The binder covers a surface of heat shock protein beta-11 where strands and loops present tyrosines, histidines and nonpolar side chains, with charged residues among them. The starting design, a 67-residue minibinder, meets it mainly through a helix.

Target: MGEVEELALESRGCVVSYSSSSCGSYDECSKIIDGQRNTYWCTTGLYPQVFILTFPNPVIISSVKIRSYFVRLISLEKSSAESPQRFEYVCETELDVTDHCHQVESLHEAKFIARHLRFTIKSGYDHICAVYRVEVHGVQNKSGGDEIRDDETDIPESVGLVTTPKRQAGRN

Starting design: PPEKLRVRIKNIEDASKTIKRILDRIAEFSILAFGYDNDDDDSDDDYYENYVKLDGEEYVITIEKLN

Here is the predicted structure of the unmutated complex.
């Protein structure tokens, strides 16, 4: 394995390729990957609220962490497609509410390959919630001559207890 | 386009309380990021306007930034 590094930074070419809400220039969702400690994104619509991180090339991800406030249920999906589509489930986590401090949680700590990560905040502890940082650690996948490997398939999760009692699963 | 804040309320009397609660919460988010006194501009440049659509049982409150 190459050297693990922080991948979810604008300075490393990561972008927020989609966000379901934005609160003006102060609260743009890209602020969660700008490397600044005092910026954040506040949700401004009804749950679910969604954002997508897109890397410049497929990457091998080893961990995903979030720093937030009043987020409750959040799911993570991945895609290796050229554009952010055809997402596959990775994990879902229910964060505990915190009092006057950030929620700091590792959402996933097993390896997988992705170019896009879709985060869905399905519920929160209030009408709105905030995300201060998303950290994605992993290894850049070299694109020159060394294309993505055949092991793009899901890598088993080792963290992030997932419980999703479904109601509408009948239409799969 | 101006950003909008959407929340669901059941009736008009709830709108004022919900707006205040949301504004208080936003202030708390900023305190957790910056420390206190979100006086980054204290400017009412970030004007928030209650927009309540009376077409049904649910209301959408839109907050827009002026200029």

All structures and effects on binding here are computed predictions, not measurements. Each design mutates the reference, meaning the best binder so far, initially the starting design.

The first design combines I22Y, S30R and L32R in the helix. I22 rests on target H127, S30 hydrogen-bonds to target Y40, and L32 lies against target Y69, H100 and H102. One would expect this variant to bind more weakly than the reference. It has no reliable placement; the larger side chains may crowd the interface.

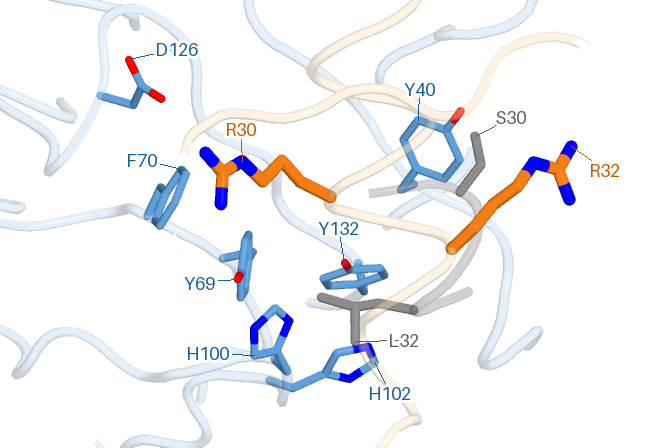
L32R and S30R near target Y40, Y69 and H102, with old side chains gray, new ones orange and target residues blue. Throughout, dashed lines are the polar contacts of just the one model drawn; the text counts only contacts that most of the models share.

In I22T, Y36W and Y48R, only I22 has a steady partner beforehand, target H127. With these mutations, engagement will likely be greatly enhanced. T22 hydrogen-bonds to target H127, W36 in the helix lies against target R37, R67 and H102, and R48 in the second strand meets target N38. The binder shifts, losing first-strand contacts with target T44 and L46, while its R21 and N50 gain hydrogen bonds to target H127 and Y40, respectively. Tryptophan's broad ring plausibly suits the arginines, though no single mutation can be credited. This becomes the reference.

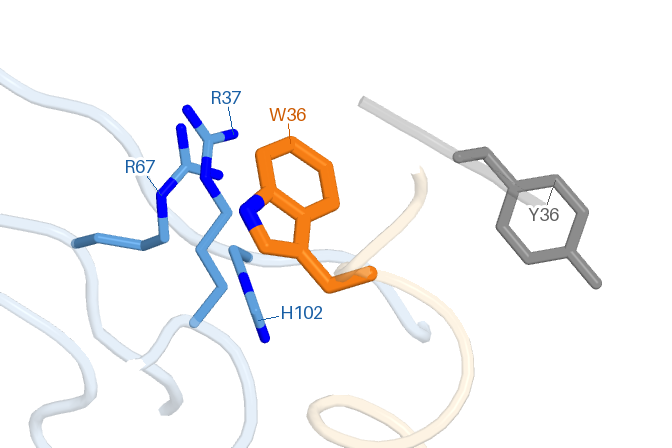
Y36W beside target R37, R67 and H102, with the old binder laid onto the new pose.

I26R replaces a helix isoleucine touching target C42 and I128. After it, predicted affinity is far lower. No clear binding position emerges, perhaps because a long, charged side chain fits this nonpolar spot poorly.

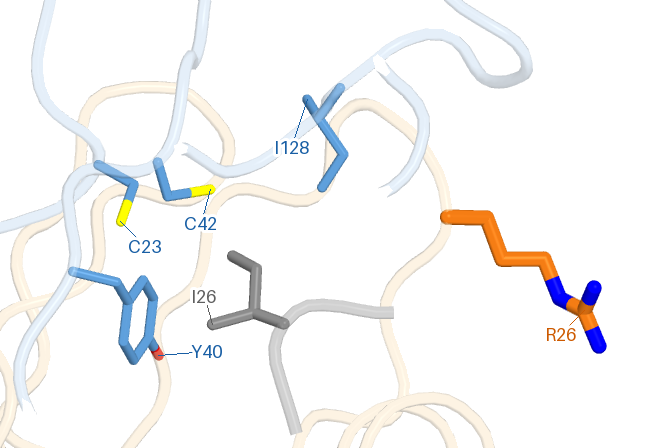
I26R overlaid on the earlier pose, near target C42 and I128.

L32W enlarges the leucine lying against target Y69, H100 and H102. Once it is made, the binder is expected to grip far more loosely than the reference. W32 still touches target Y69 and H100 and keeps a backbone hydrogen bond to H102, but no longer packs against that histidine. The ring may be too bulky here.

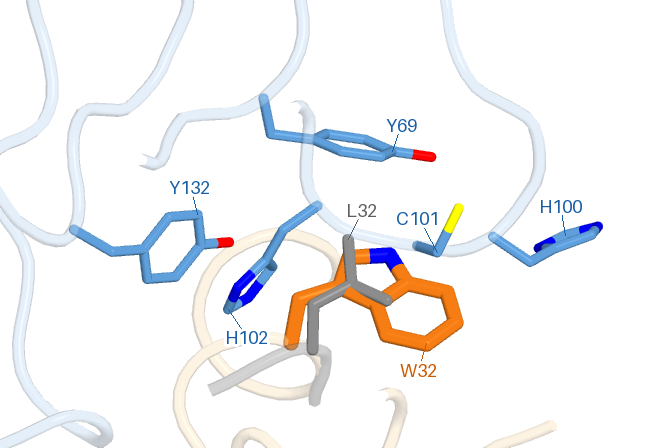
L32W among target Y69, H100 and H102.

D39E alters a helix residue with no steady target contact, and K53E a second-strand residue that grazes target C23. As modeled, the pair appears to enhance binding. E39 only brushes target R37, and E53 still grazes C23, so the contacts do not explain the gain. Both mutations join the reference.

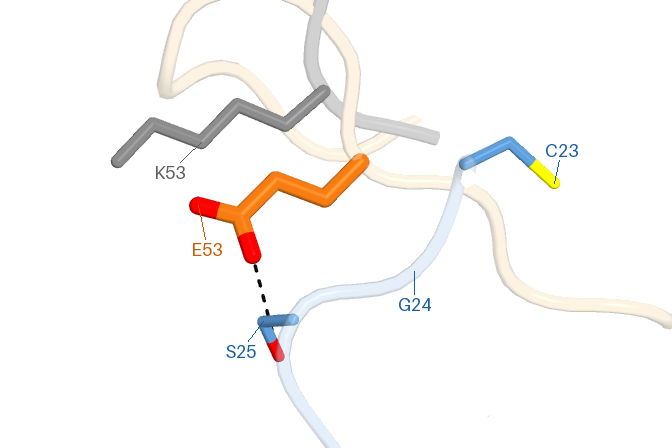
K53E near target C23, G24 and S25.

R21N changes a helix arginine that forms a salt bridge with target D126 and a hydrogen bond with H127, while E53I changes the glutamate skimming target C23. One would expect far weaker binding than the reference's. The variant cannot be placed with confidence; losing the charge that pairs with target D126 is a plausible cause.

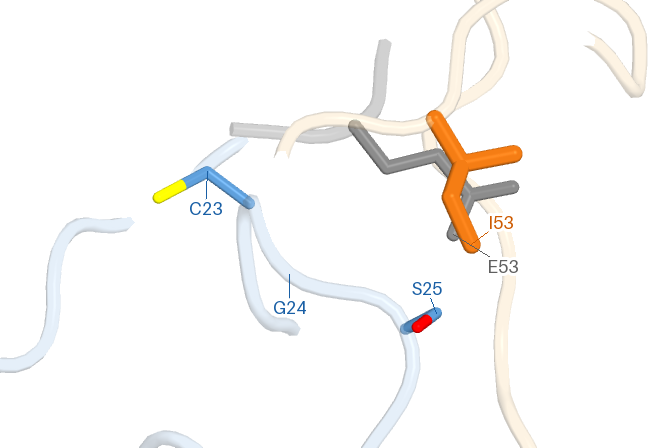
E53I overlaid on the earlier pose, near target C23, G24 and S25.

L32K comes with E53K. L32 now nestles among target Y69, H100, C101, H102 and Y132, whereas E53 hardly reaches target C23. If the binder takes on both, engagement will likely be severely impaired. Its position is unresolved. Burying lysine among rings may be costly, although reversing the charge at binder position 53 could also matter.

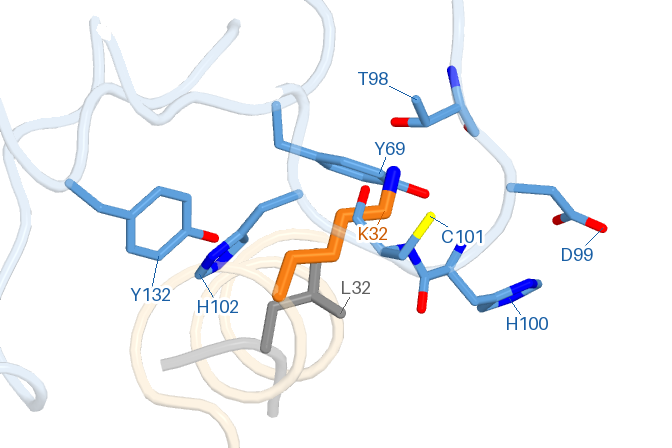
L32K overlaid on the earlier pose, among target Y69, H100, H102 and Y132.

N50D changes a second-strand asparagine that has no steady target contact in the current reference. Afterward, computed affinity is higher. D50 hydrogen-bonds to target Y40, probably because a carboxylate accepts a bond from the tyrosine hydroxyl more strongly than an amide does. The mutation is carried forward.

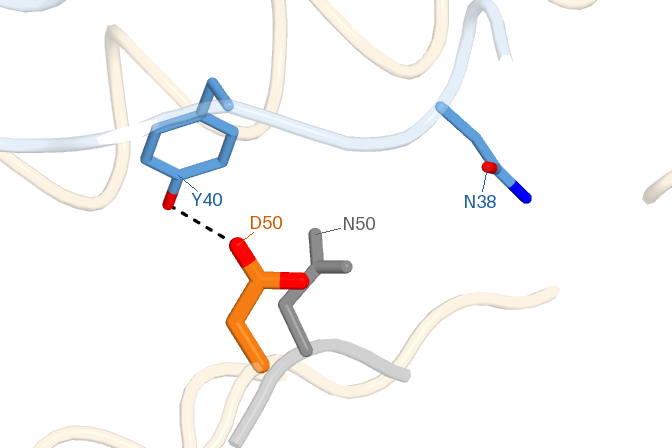
N50D beside target N38 and Y40.

I26R is paired with F29M in the helix. I26 touches target C42 and I128, and F29 sits among target Y40, C42, Y69, I128, C129 and A130. With both made, the predicted grip is far looser than the reference's. No dependable pose results. Methionine may fill the ring's space poorly, but I26R could account for the loss alone.

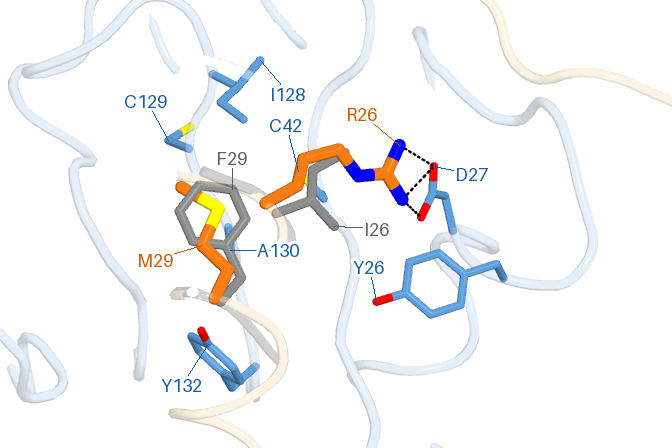
F29M and I26R near target C42, I128, C129 and A130.

E28A, D37E and R48P come together. In the helix, E28 hydrogen-bonds to target Y69 and D37 leans on target R37 and N38; R48 hydrogen-bonds to the backbone of target N38. The modeled combination appears to impair binding severely, and its contacts are uncertain. Alanine and proline cannot make those side-chain hydrogen bonds, and proline may also distort the strand.

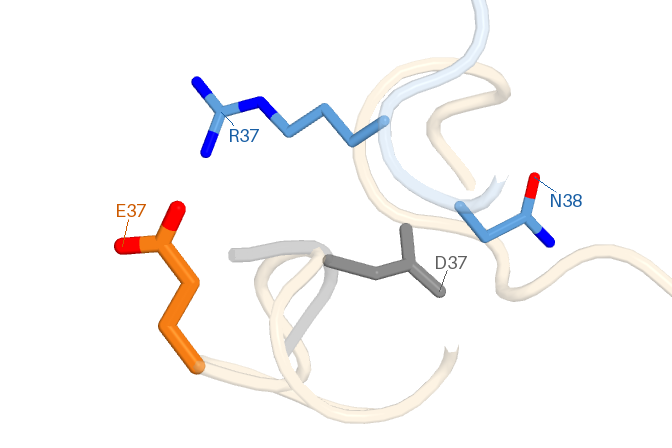
D37E overlaid on the earlier pose, beside target R37 and N38.

E28K and L32I alter two residues that touch target Y69, the leucine also reaching target H100 through H102 and Y132. This variant would be expected to bind far more weakly than the reference. It lacks a trustworthy placement. Lysine cannot accept a hydrogen bond as glutamate can, and isoleucine branches closer to the backbone; either might be responsible.

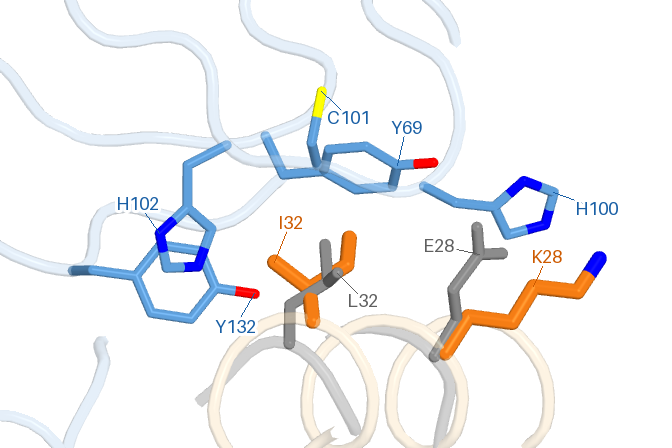
L32I and E28K overlaid on the earlier pose, near target Y69, H100 and H102.

I26R, at the contact with target C42 and I128, is joined by I63V, at a third-strand position with no steady target partner. Engagement will likely be greatly impaired. The binding position is unclear, as with I26R alone, so little can be learned about the valine.

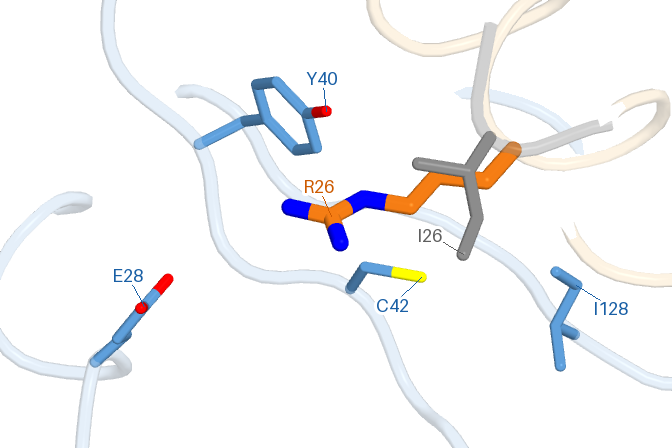
I26R overlaid on the earlier pose, near target Y40, C42 and I128.

I26R, F29M and D37R replace two nonpolar residues on target C42 and I128 and the aspartate beside target R37 and N38. After these mutations, predicted affinity is far lower, with no convincing pose. Besides the probable disruption of nonpolar packing, the binder's new arginine at 37 may repel target R37.

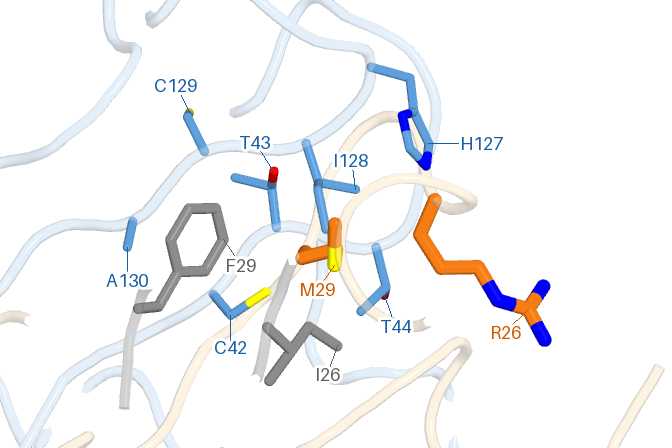
F29M and I26R overlaid on the earlier pose, near target C42, I128 and A130.

Another design combines I26R, S30D and D37R. I26 meets target C42 and I128, S30 hydrogen-bonds to target Y40, and D37 adjoins target R37 and N38. Once these are made, the binder is expected to hold on far more loosely than the reference. Its contacts cannot be assigned reliably, and I26R obscures any effect of S30D.

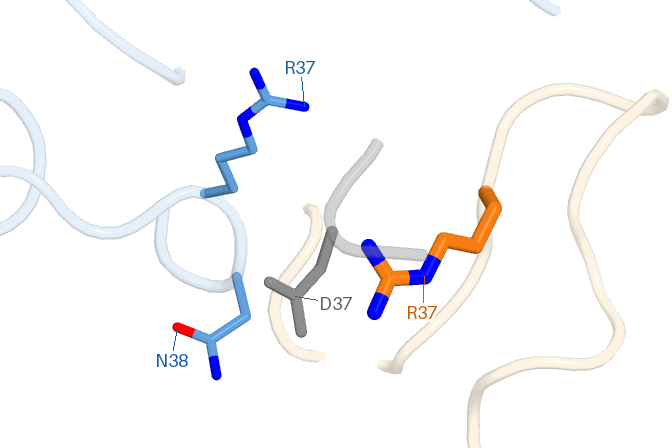
Binder mutation D37R overlaid on the earlier pose, beside target R37 and N38.

I26R and D37R are also tried as a pair, changing the contacts with target C42 and I128 and with target R37 and N38. In the model, they appear to weaken binding sharply. No firm placement is found. A charge at binder position 26 is again a sufficient explanation, leaving D37R's own effect unknown.

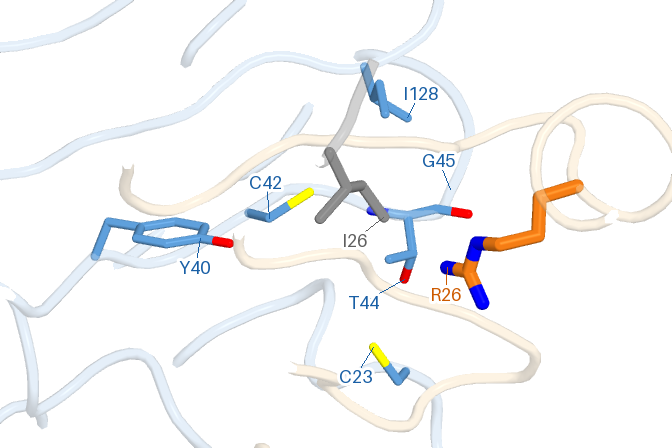
I26R overlaid on the earlier pose, near target Y40, C42, T44 and I128.

R25K, F29V and D50E are made together. R25 in the helix touches target F70 and I128 and forms a salt bridge with D126, F29 fills the site around target C42, and D50 bonds to target Y40. One would expect far weaker binding than the reference's. K25 and E50 keep their predecessors' contacts, but V29 loses target C42, Y69, I128 and C129 while gaining packing against F70 and Y132. Binder S30 loses its hydrogen bond to target Y40, and binder L32 and W36 lose target Y132 and R133, respectively. Valine probably underfills the site, though its effect is not isolated.

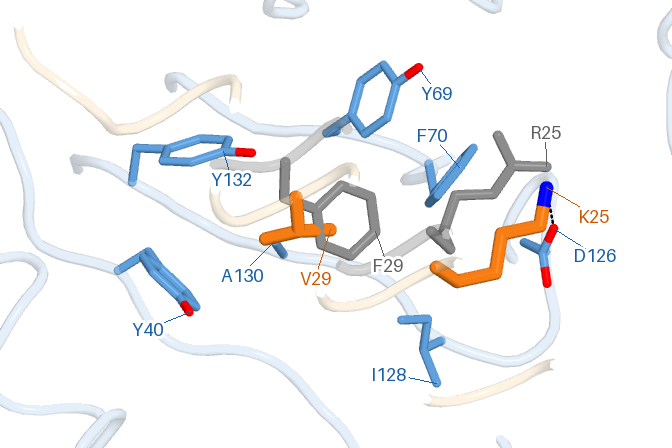
F29V and R25K among target Y40, Y69, F70, D126 and I128.

The best design overall carries I22T, Y36W, D39E, Y48R, N50D and K53E. It is predicted to bind far better than the starting design, with a confidently modeled interface.

Final design: PPEKLRVRIKNIEDASKTIKRTLDRIAEFSILAFGWDNEDDDSDDDYREDYVELDGEEYVITIEKLN

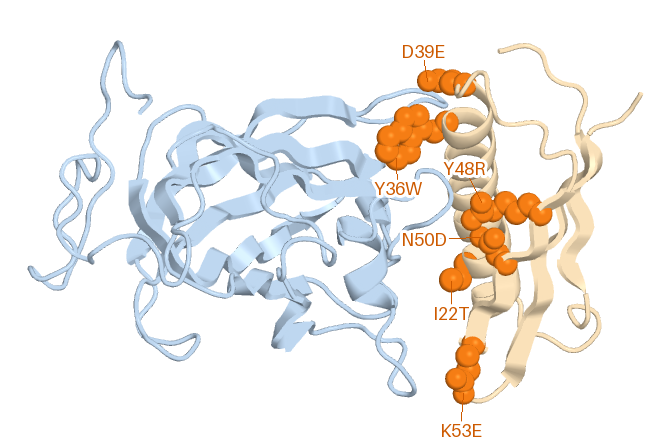
The final complex, with the target pale blue, the binder pale orange and side chains that differ from the start as orange spheres.

For this target, the predictions favor a binder helix with a closely fitted nonpolar center: isoleucine at 26 and phenylalanine at 29 over target C42 and I128, leucine at 32 against target Y69 and H102, and a small alanine at 33, where no alternative was tried. At one end, binder R21 and R25 pair with target D126, and T22 bonds to target H127. At the other, binder W36 spreads across the target's arginines and R48 reaches target N38, although T22, W36 and R48 are supported only as a group. Binder E28 hydrogen-bonds to target Y69, and S30 and D50 to target Y40, with aspartate at 50 the only gain traced to a single mutation. Glutamates at binder positions 39 and 53 are favored together, for unclear reasons.

The predictions argue most directly against arginine at binder position 26 and tryptophan at 32. Combined mutations also suggest avoiding a smaller side chain at 29, a positive charge at 32, and the loss of the polar contacts at 21 and 28.